# Designing a nanobody against a PemK/MazF family toxin

The target is a type II toxin-antitoxin system PemK/MazF family toxin from Euzebyales.

Target sequence: MVSRGEIHWHEVEEAGRRPVLVLTADALAPVLRRVLVAGLTTTVRGVDTEVAVGSDDGLPRDGAVNLLDVRGVPAALLVERLAVLRPDRMRAVWTRWRSPPDADR

Starting nanobody, numbered sequentially along the chain: QVQLQESGGGLVQAGGSLRLSCAASGNTFSIFEMGWYRQAPGKERELVASIFSDGGAYYADSVKGRFTISRDNAKNTVYLQMNSLKPEDTAVYYCAASVLRIRGDEITVRPGFDYWGQGTQVTVSS

Modelled complex:
């Protein structure tokens, strides 16, 4: 199936396919077979909620994981594995995703 | 909707071990990640370790190799096994949980953790 740290093509009806990073599988198992994912973007702004990714991760273009674009998607719509992030890159994702916003303090 | 109760804190000699527990209750079916933070006096709260519903775990560099996070899904409980404790591990340890927000077809996640325990004191003496 899919595993944390994999980048997959996510089939989006009207927009075609978009790359997403798997954050956790079985997020709602056994009720719904949904996977928590973060979207990738090539419009990189260099903010703390982005983690740079690119050819070193097996991707065809440079871009970033967008941690403001986290959502659950049906596992059936993850149609093809594109890459697997290096462990150090995945730890950077975890670190930035788990940093609390200032408003939570 | 979710209540977290820590236990297992206490006083221990340097080099010793403690096992912290955090039991989750309430609407626990949407919890996708639980973790441990700690806060020493005069310092900011820092992430120690977390574990996802699929069993994936991450650790801060300062505890990697010494601490192990695990979960018992049947009991909705996570554990932090703390070995080779040092005086700098002295802190209040907080359990935290993140939940999925489900609105019809949408599943969203808030940045940060949604629920927090009251904390348990760990003191490591030299």
């Amino acid at each position: 199936m899919v595993s944390r740290g994999e980048i997959h093509w996510h089939e989006v009806e009207e927009a075609g396919r978009r790359p997403v990073l798997v954050l956790t599988a079985d997020a709602l198992a056994p009720v719904l077979r949904r996977v928590l994912v973060a979207g990738l973007t090539t419009t990189v702004r260099g903010v703390d909620t982005e983690v740079a990714v690119g050819s070193d991760d097996g991707l065809p273009r440079d871009g970033a994981v967008n941690l403001l674009d986290v959502r659950g998607v049906p596992a059936a719509l993850l149609v093809e594995r594109l890459a697997v992030l290096r462990p150090d890159r995945m730890r950077a994702v975890w670190t930035r995703w788990r940093s609390p916003p200032d408003a939570d303090r | 909707q979710v209540q977290l109760q820590e236990s297992g804190g206490g006083l221990v000699q340097a080099g010793g071990s403690l096992r912290l527990s955090c039991a989750a209750s309430g609407n626990t079916f949407s919890i996708f990640e639980m973790g441990w933070y700690r806060q020493a006096p005069g310092k900011e709260r820092e992430l120690v370790a977390s574990i996802f519903s699929d069993g994936g775990a991450y650790y801060a560099d300062s505890v990697k190799g010494r601490f192990t996070i695990s979960r018992d899904n049947a009991k909705n409980t996570v554990y932090l096994q703390m070995n080779s404790l040092k005086p700098e591990d002295t802190a209040v340890y907080y359990c935290a949980a993140s939940v999925l927000r489900i609105r019809g077809d949408e599943i969203t996640v808030r940045p940060g953790f949604d629920y927090w325990g009251q904390g348990t004191q760990v003191t490591v003496s030299s």

Every structure and change in binding here is computed, not measured.

## 1. Positions 54 and 110

Do D to N at position 54 and R to P at position 110 push the binder's predicted affinity up or down? Down, so the starting nanobody remains the current lead.

In CDR2, binder D54 forms a salt bridge with target R4 and hydrogen bonds with target T24 and A25. In CDR3, binder R110 only grazes target D104. The variant has no reliable pose. Losing the charge pair may hurt, but the substitutions cannot be separated.

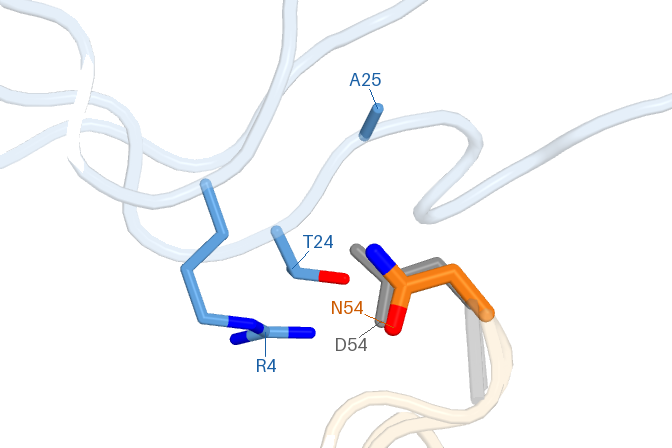
D to N at position 54, overlaid on the earlier pose, with the old side chain gray, the new orange, and target R4, T24 and A25 blue. Only one of the repeated predictions is pictured each time, with dashes for its possible hydrogen bonds; the text goes by what most predictions agree on, which may be fewer bonds.

## 2. Position 59

Would Y to I at position 59 make predicted binding worse or better? Worse.

This CDR2 tyrosine only brushes target R91 and W94, yet with isoleucine the binder cannot be placed confidently. Such light contacts don't explain the loss.

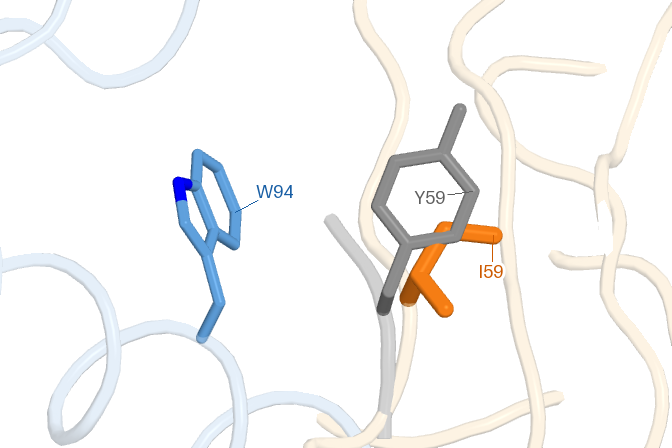
Y to I at position 59, with target W94.

## 3. Position 111

Does P to M at position 111 enhance predicted affinity over the current lead? Yes, and this design takes over.

The CDR3 proline makes no consistent contact. Methionine rests against target T49, L67 and W97, and its backbone hydrogen-bonds to target R98. Both the added reach and release from proline's rigid ring may help.

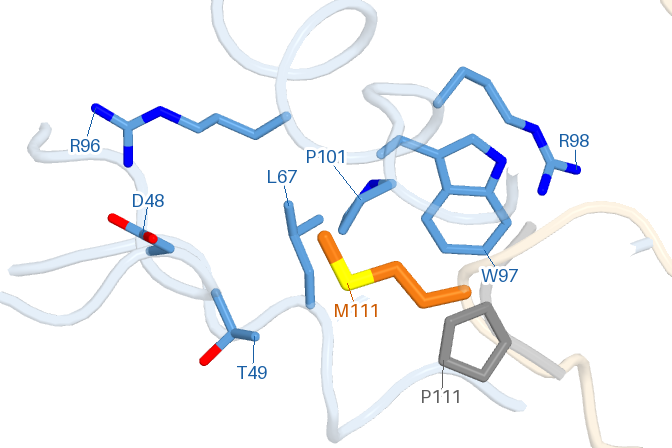
P to M at position 111, with target T49, L67, W97 and R98.

## 4. Position 110

With R to F at position 110, is the binder expected to hold on any differently? Yes, it loses hold.

Binder R110 now lies against target R105, despite their like charges, while phenylalanine merely skims target W97. Binder S50 and Y58 gain contact with target R98, but binder L47 and S50 lose target W94, which may outweigh any relief from repulsion.

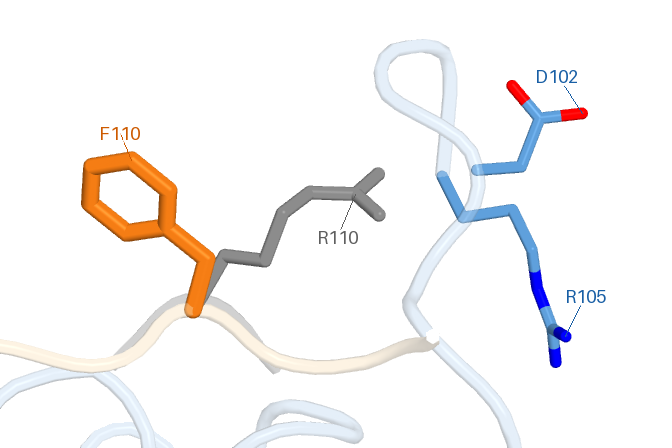
R to F at position 110, with target D102 and R105.

## 5. Positions 112 and 113

Do G to D at position 112 and F to G at position 113 move predicted affinity up or down? Far down.

Both CDR3 residues engage target R98, G112 through a backbone hydrogen bond and F113 through packing. No dependable pose emerges for the variant. Crowding at 112, the missing ring at 113, or both could be responsible.

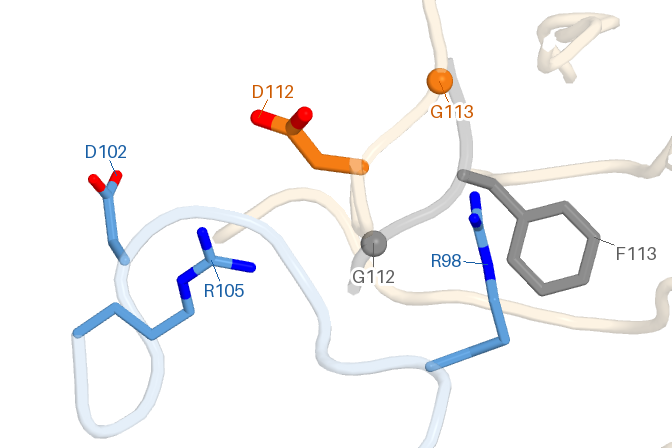
G to D at position 112 and F to G at position 113, with target R98, D102 and R105.

## 6. Position 111

Would L in place of M at position 111 be worse or better for predicted binding? Neither, so methionine stays.

Leucine keeps the packing on target W97 and the backbone bond to target R98, but gives up target T49 and L67. Those lost contacts apparently matter little.

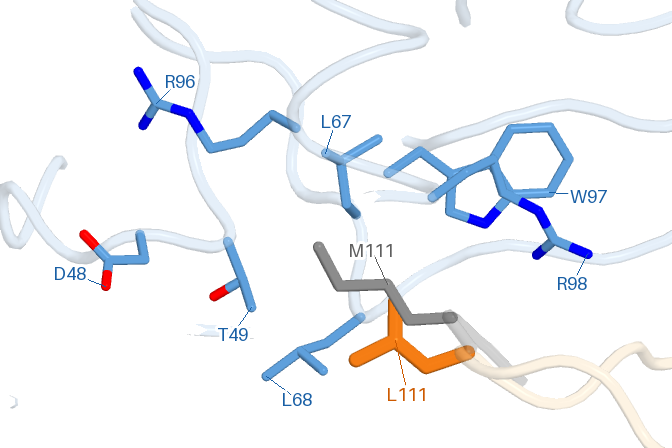
M to L at position 111, with target T49, L67, W97 and R98.

## 7. Positions 107 and 113

Do I to V at position 107 and F to I at position 113 enhance modelled affinity? No, it is comparable, and the current lead stands.

In CDR3, valine preserves the packing on target R34 and G72 and the backbone pairing with G72. Binder I113 still meets target R98, though binder Y37 loses its bond to that residue's backbone. Smaller hydrophobic side chains seem tolerable in this combination.

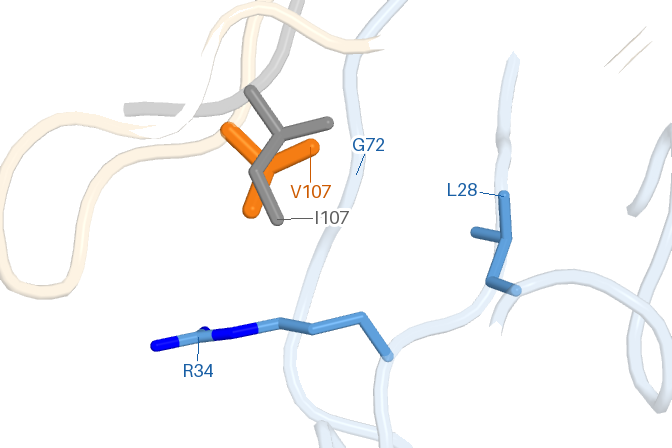
I to V at position 107, with target L28, R34 and G72.

## 8. Positions 58 and 100

Do Y to F at position 58 and L to M at position 100 change the predicted grip? Yes, it holds better, and both substitutions carry forward.

In CDR2, phenylalanine covers target R4, M90 and W94 just as tyrosine does, suggesting the hydroxyl is dispensable. In CDR3, methionine keeps target L28 but drops A27 and L36. Binder D54 picks up a hydrogen bond to target A25's backbone. Neither substitution can be credited alone.

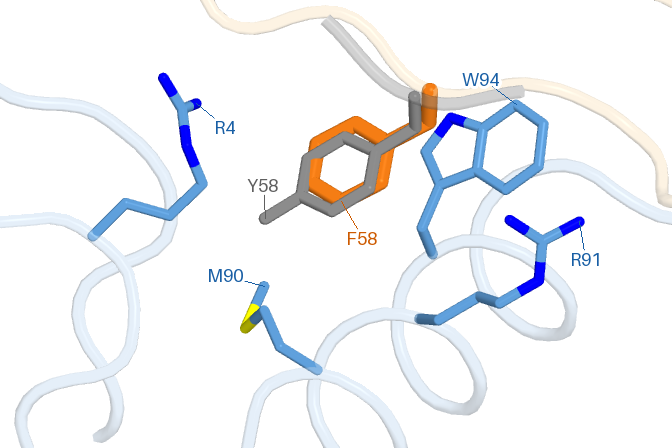
Y to F at position 58, with target R4, M90 and W94.

## 9. Positions 56 and 113

Which way do G to Q at position 56 and F to L at position 113 push computed affinity? Sharply down.

Binder G56 in CDR2 hardly reaches target R4, while binder F113 leans on target R98. The variant's placement is uncertain. Since isoleucine is tolerated at 113 in design 7, suspicion falls on replacing the glycine, though this is unproven.

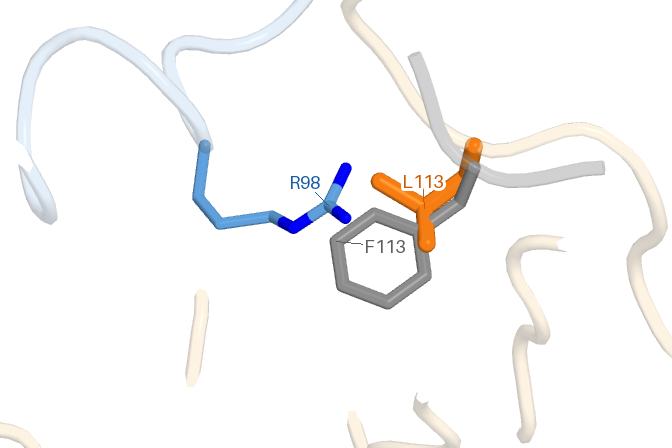
F to L at position 113, with target R98.

## 10. Position 58

Is F to I at position 58 predicted to make binding worse or better? Much worse.

The binder's ring spans target R4, M90 and W94, and with isoleucine no convincing pose remains. A branched side chain probably cannot replace that flat face, although it too is hydrophobic.

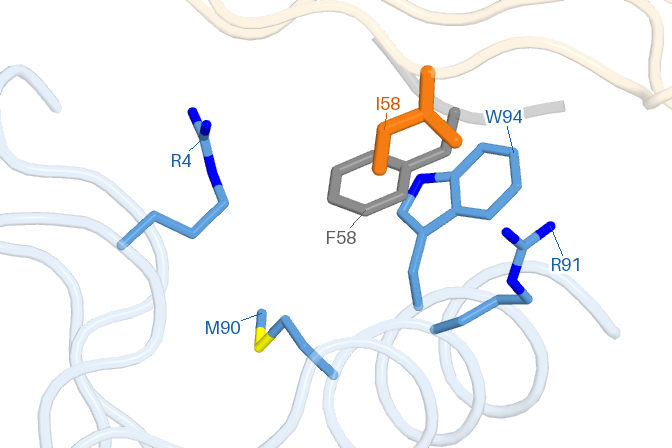
F to I at position 58, with target R4, M90 and W94.

## 11. Positions 98 and 110

Do S to Q at position 98 and R to D at position 110 enhance expected affinity? No, they diminish it.

In CDR3, binder S98 hydrogen-bonds to target R98, whereas glutamine bonds to and packs against target W97. Binder position 110 stays marginal either way. New contacts reach target T24 and V70, but binder S50 loses packing on target W94, and binder F58 on target M90. Either substitution could be the cause.

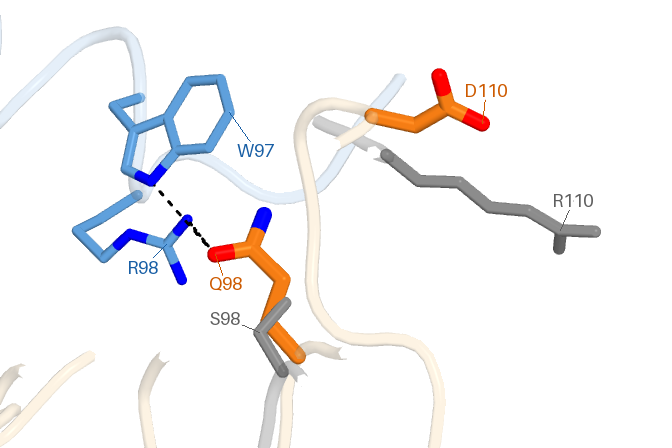
S to Q at position 98 and R to D at position 110, with target W97 and R98.

## 12. Position 113

If we substitute F to W at position 113, does the modelled hold change? Yes, it improves, making this the current lead.

Both rings lie against target R98, but tryptophan's broader face may suit arginine's flat, charged group better. Binder L47, D54 and M111 also gain packing on target S99, T24 and R105, respectively.

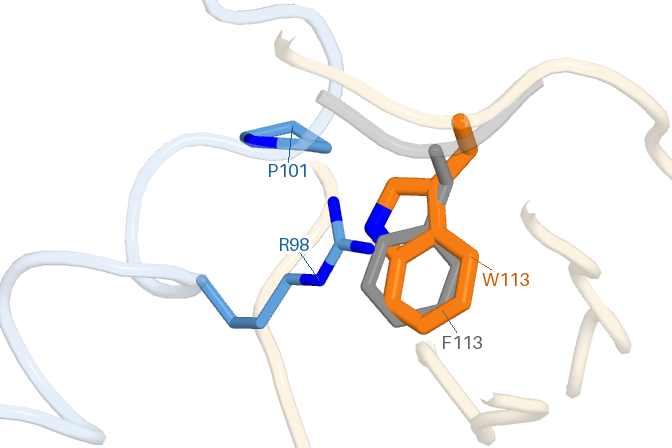
F to W at position 113, with target R98 and P101.

## 13. Positions 107 and 111

Do I to S at position 107 and M to S at position 111 send predicted affinity up or down? Up, and both serines are kept.

Binder S107 trades packing on target L28 and R34 for a hydrogen bond to R34, while staying paired with target G72. Binder S111 leaves target L67 and W97 but still touches target R105, now bonding to its backbone. Binder M100 gains target R34 and G72, and binder S53 bonds to target A27, though binder D105 loses its bond to target R34. Together, the new polar contacts seem to offset the lost bulk.

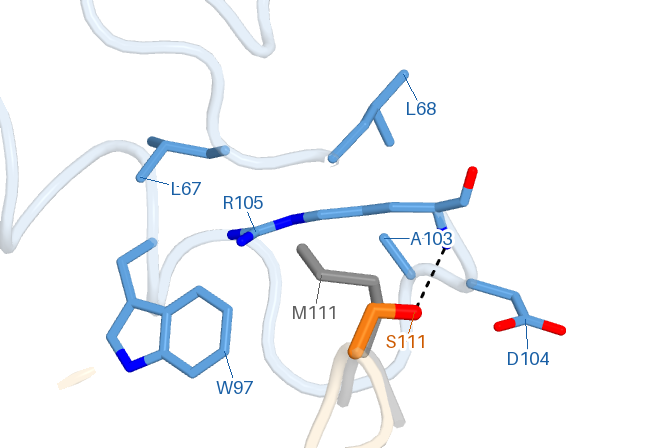
M to S at position 111, with target L67, W97 and R105.

## 14. Position 52

Would F to V at position 52 leave predicted binding worse or better? Far worse.

This CDR2 residue keeps target T24 and even adds W94. However, binder L47 and S50 stop packing on target W94, and binder F32 leaves target W97. The ring may help seat its neighbors.

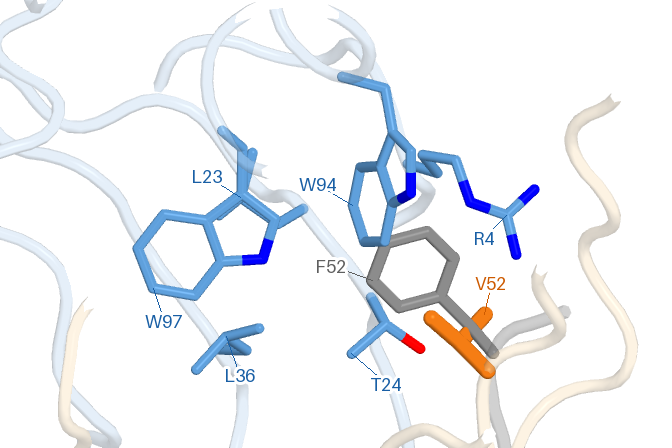
F to V at position 52, with target T24, W94 and W97.

## 15. Position 58

Does F to A at position 58 show enhanced affinity in the prediction? No, it is greatly diminished.

Alanine still touches target W94 but loses R4, and new CDR3 backbone bonds to target R34 and R98 don't compensate. As with isoleucine, the missing aromatic face is the likely cause.

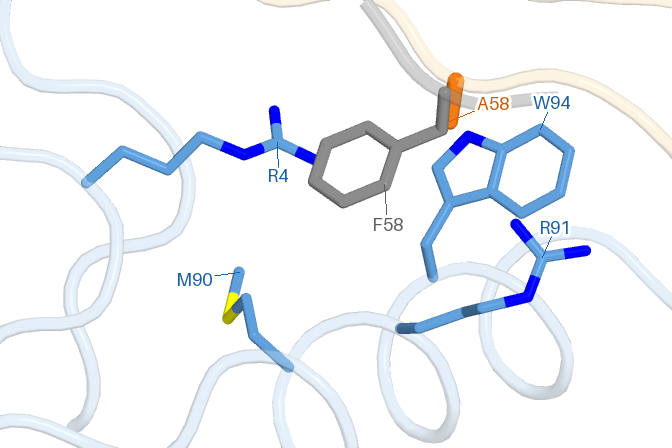
F to A at position 58, with target R4 and W94.

## 16. Position 54

With D to Y at position 54, is the binder predicted to hold on differently? Yes, it loses much of its hold.

Tyrosine trades the salt bridge with target R4 for packing on target D26, L28, A29 and P30. Binder S53 also loses its bond to target A27. The charge pair seems worth more than extra surface, consistent with design 1.

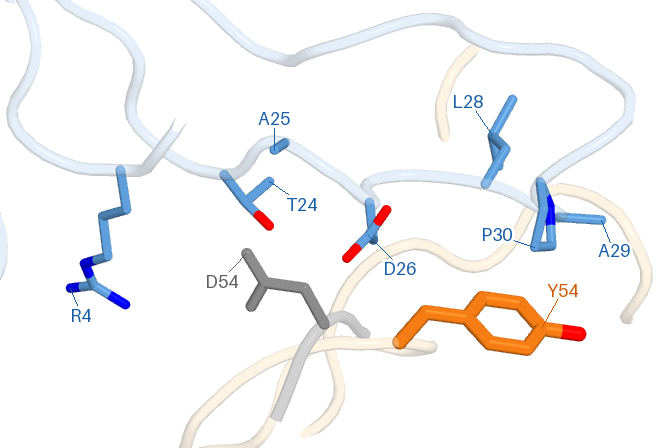
D to Y at position 54, with target R4, D26, L28 and P30.

## 17. Position 112

Does G to Q at position 112 push expected affinity up or down? Down.

Glycine here lightly touches target R98 and A103, and glutamine only R98. Despite new contacts elsewhere in CDR3, binder E33 loses packing on target R98, and binder S50 on target W94. The loop may need glycine's flexibility, which would also fit design 5.

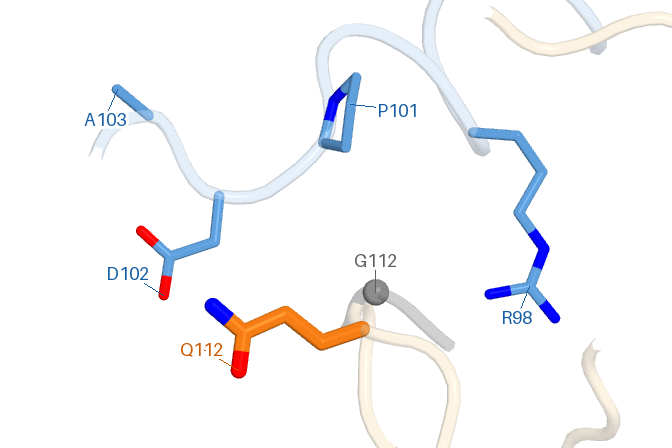
G to Q at position 112, with target R98 and A103.

## What this target wants

Design 13 is the best overall, with a confidently modelled interface and far better predicted binding than the start. It carries F58, M100, S107, S111 and W113.

Final sequence: QVQLQESGGGLVQAGGSLRLSCAASGNTFSIFEMGWYRQAPGKERELVASIFSDGGAFYADSVKGRFTISRDNAKNTVYLQMNSLKPEDTAVYYCAASVMRIRGDESTVRSGWDYWGQGTQVTVSS

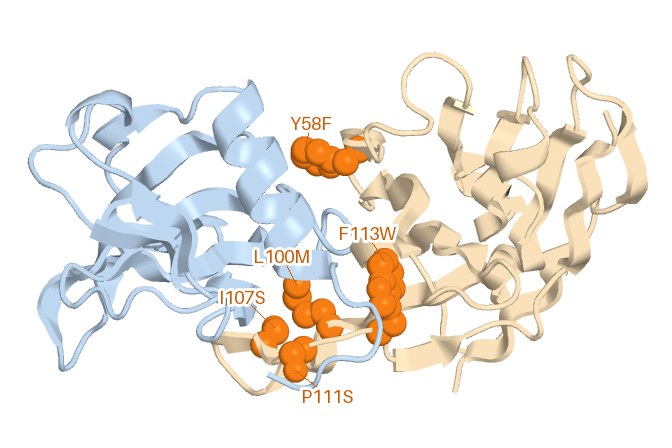
The final complex, with the target pale blue, the binder pale orange and the substituted side chains as orange spheres.

The predictions favor a binder that grips the target's helical W94, W97 and R98 along with nearby R4. In CDR2, that means an acidic residue at 54 to pair with target R4, and aromatic rings at 52 and 58. Binder L47 and S50 cover target W94, where lost packing repeatedly accompanies poorer designs. Binder E33 and S98 give target R98 polar partners, and tryptophan is the preferred side chain against it at binder position 113.

Along CDR3, the predictions favor hydrophobic contact from M100 and V109 around target L28, L36 and V70, plus backbone pairing between position 107 and target G72. Bulk appears optional at binder positions 107 and 111, where serines together supply hydrogen bonds.

Avoid removing the charge at binder position 54, losing the rings at 52 or 58, or returning to proline at 111. Light contact is no guarantee of freedom, either: every design that replaces binder G56, Y59, R110 or G112 is predicted to bind worse, though G56 is never changed alone.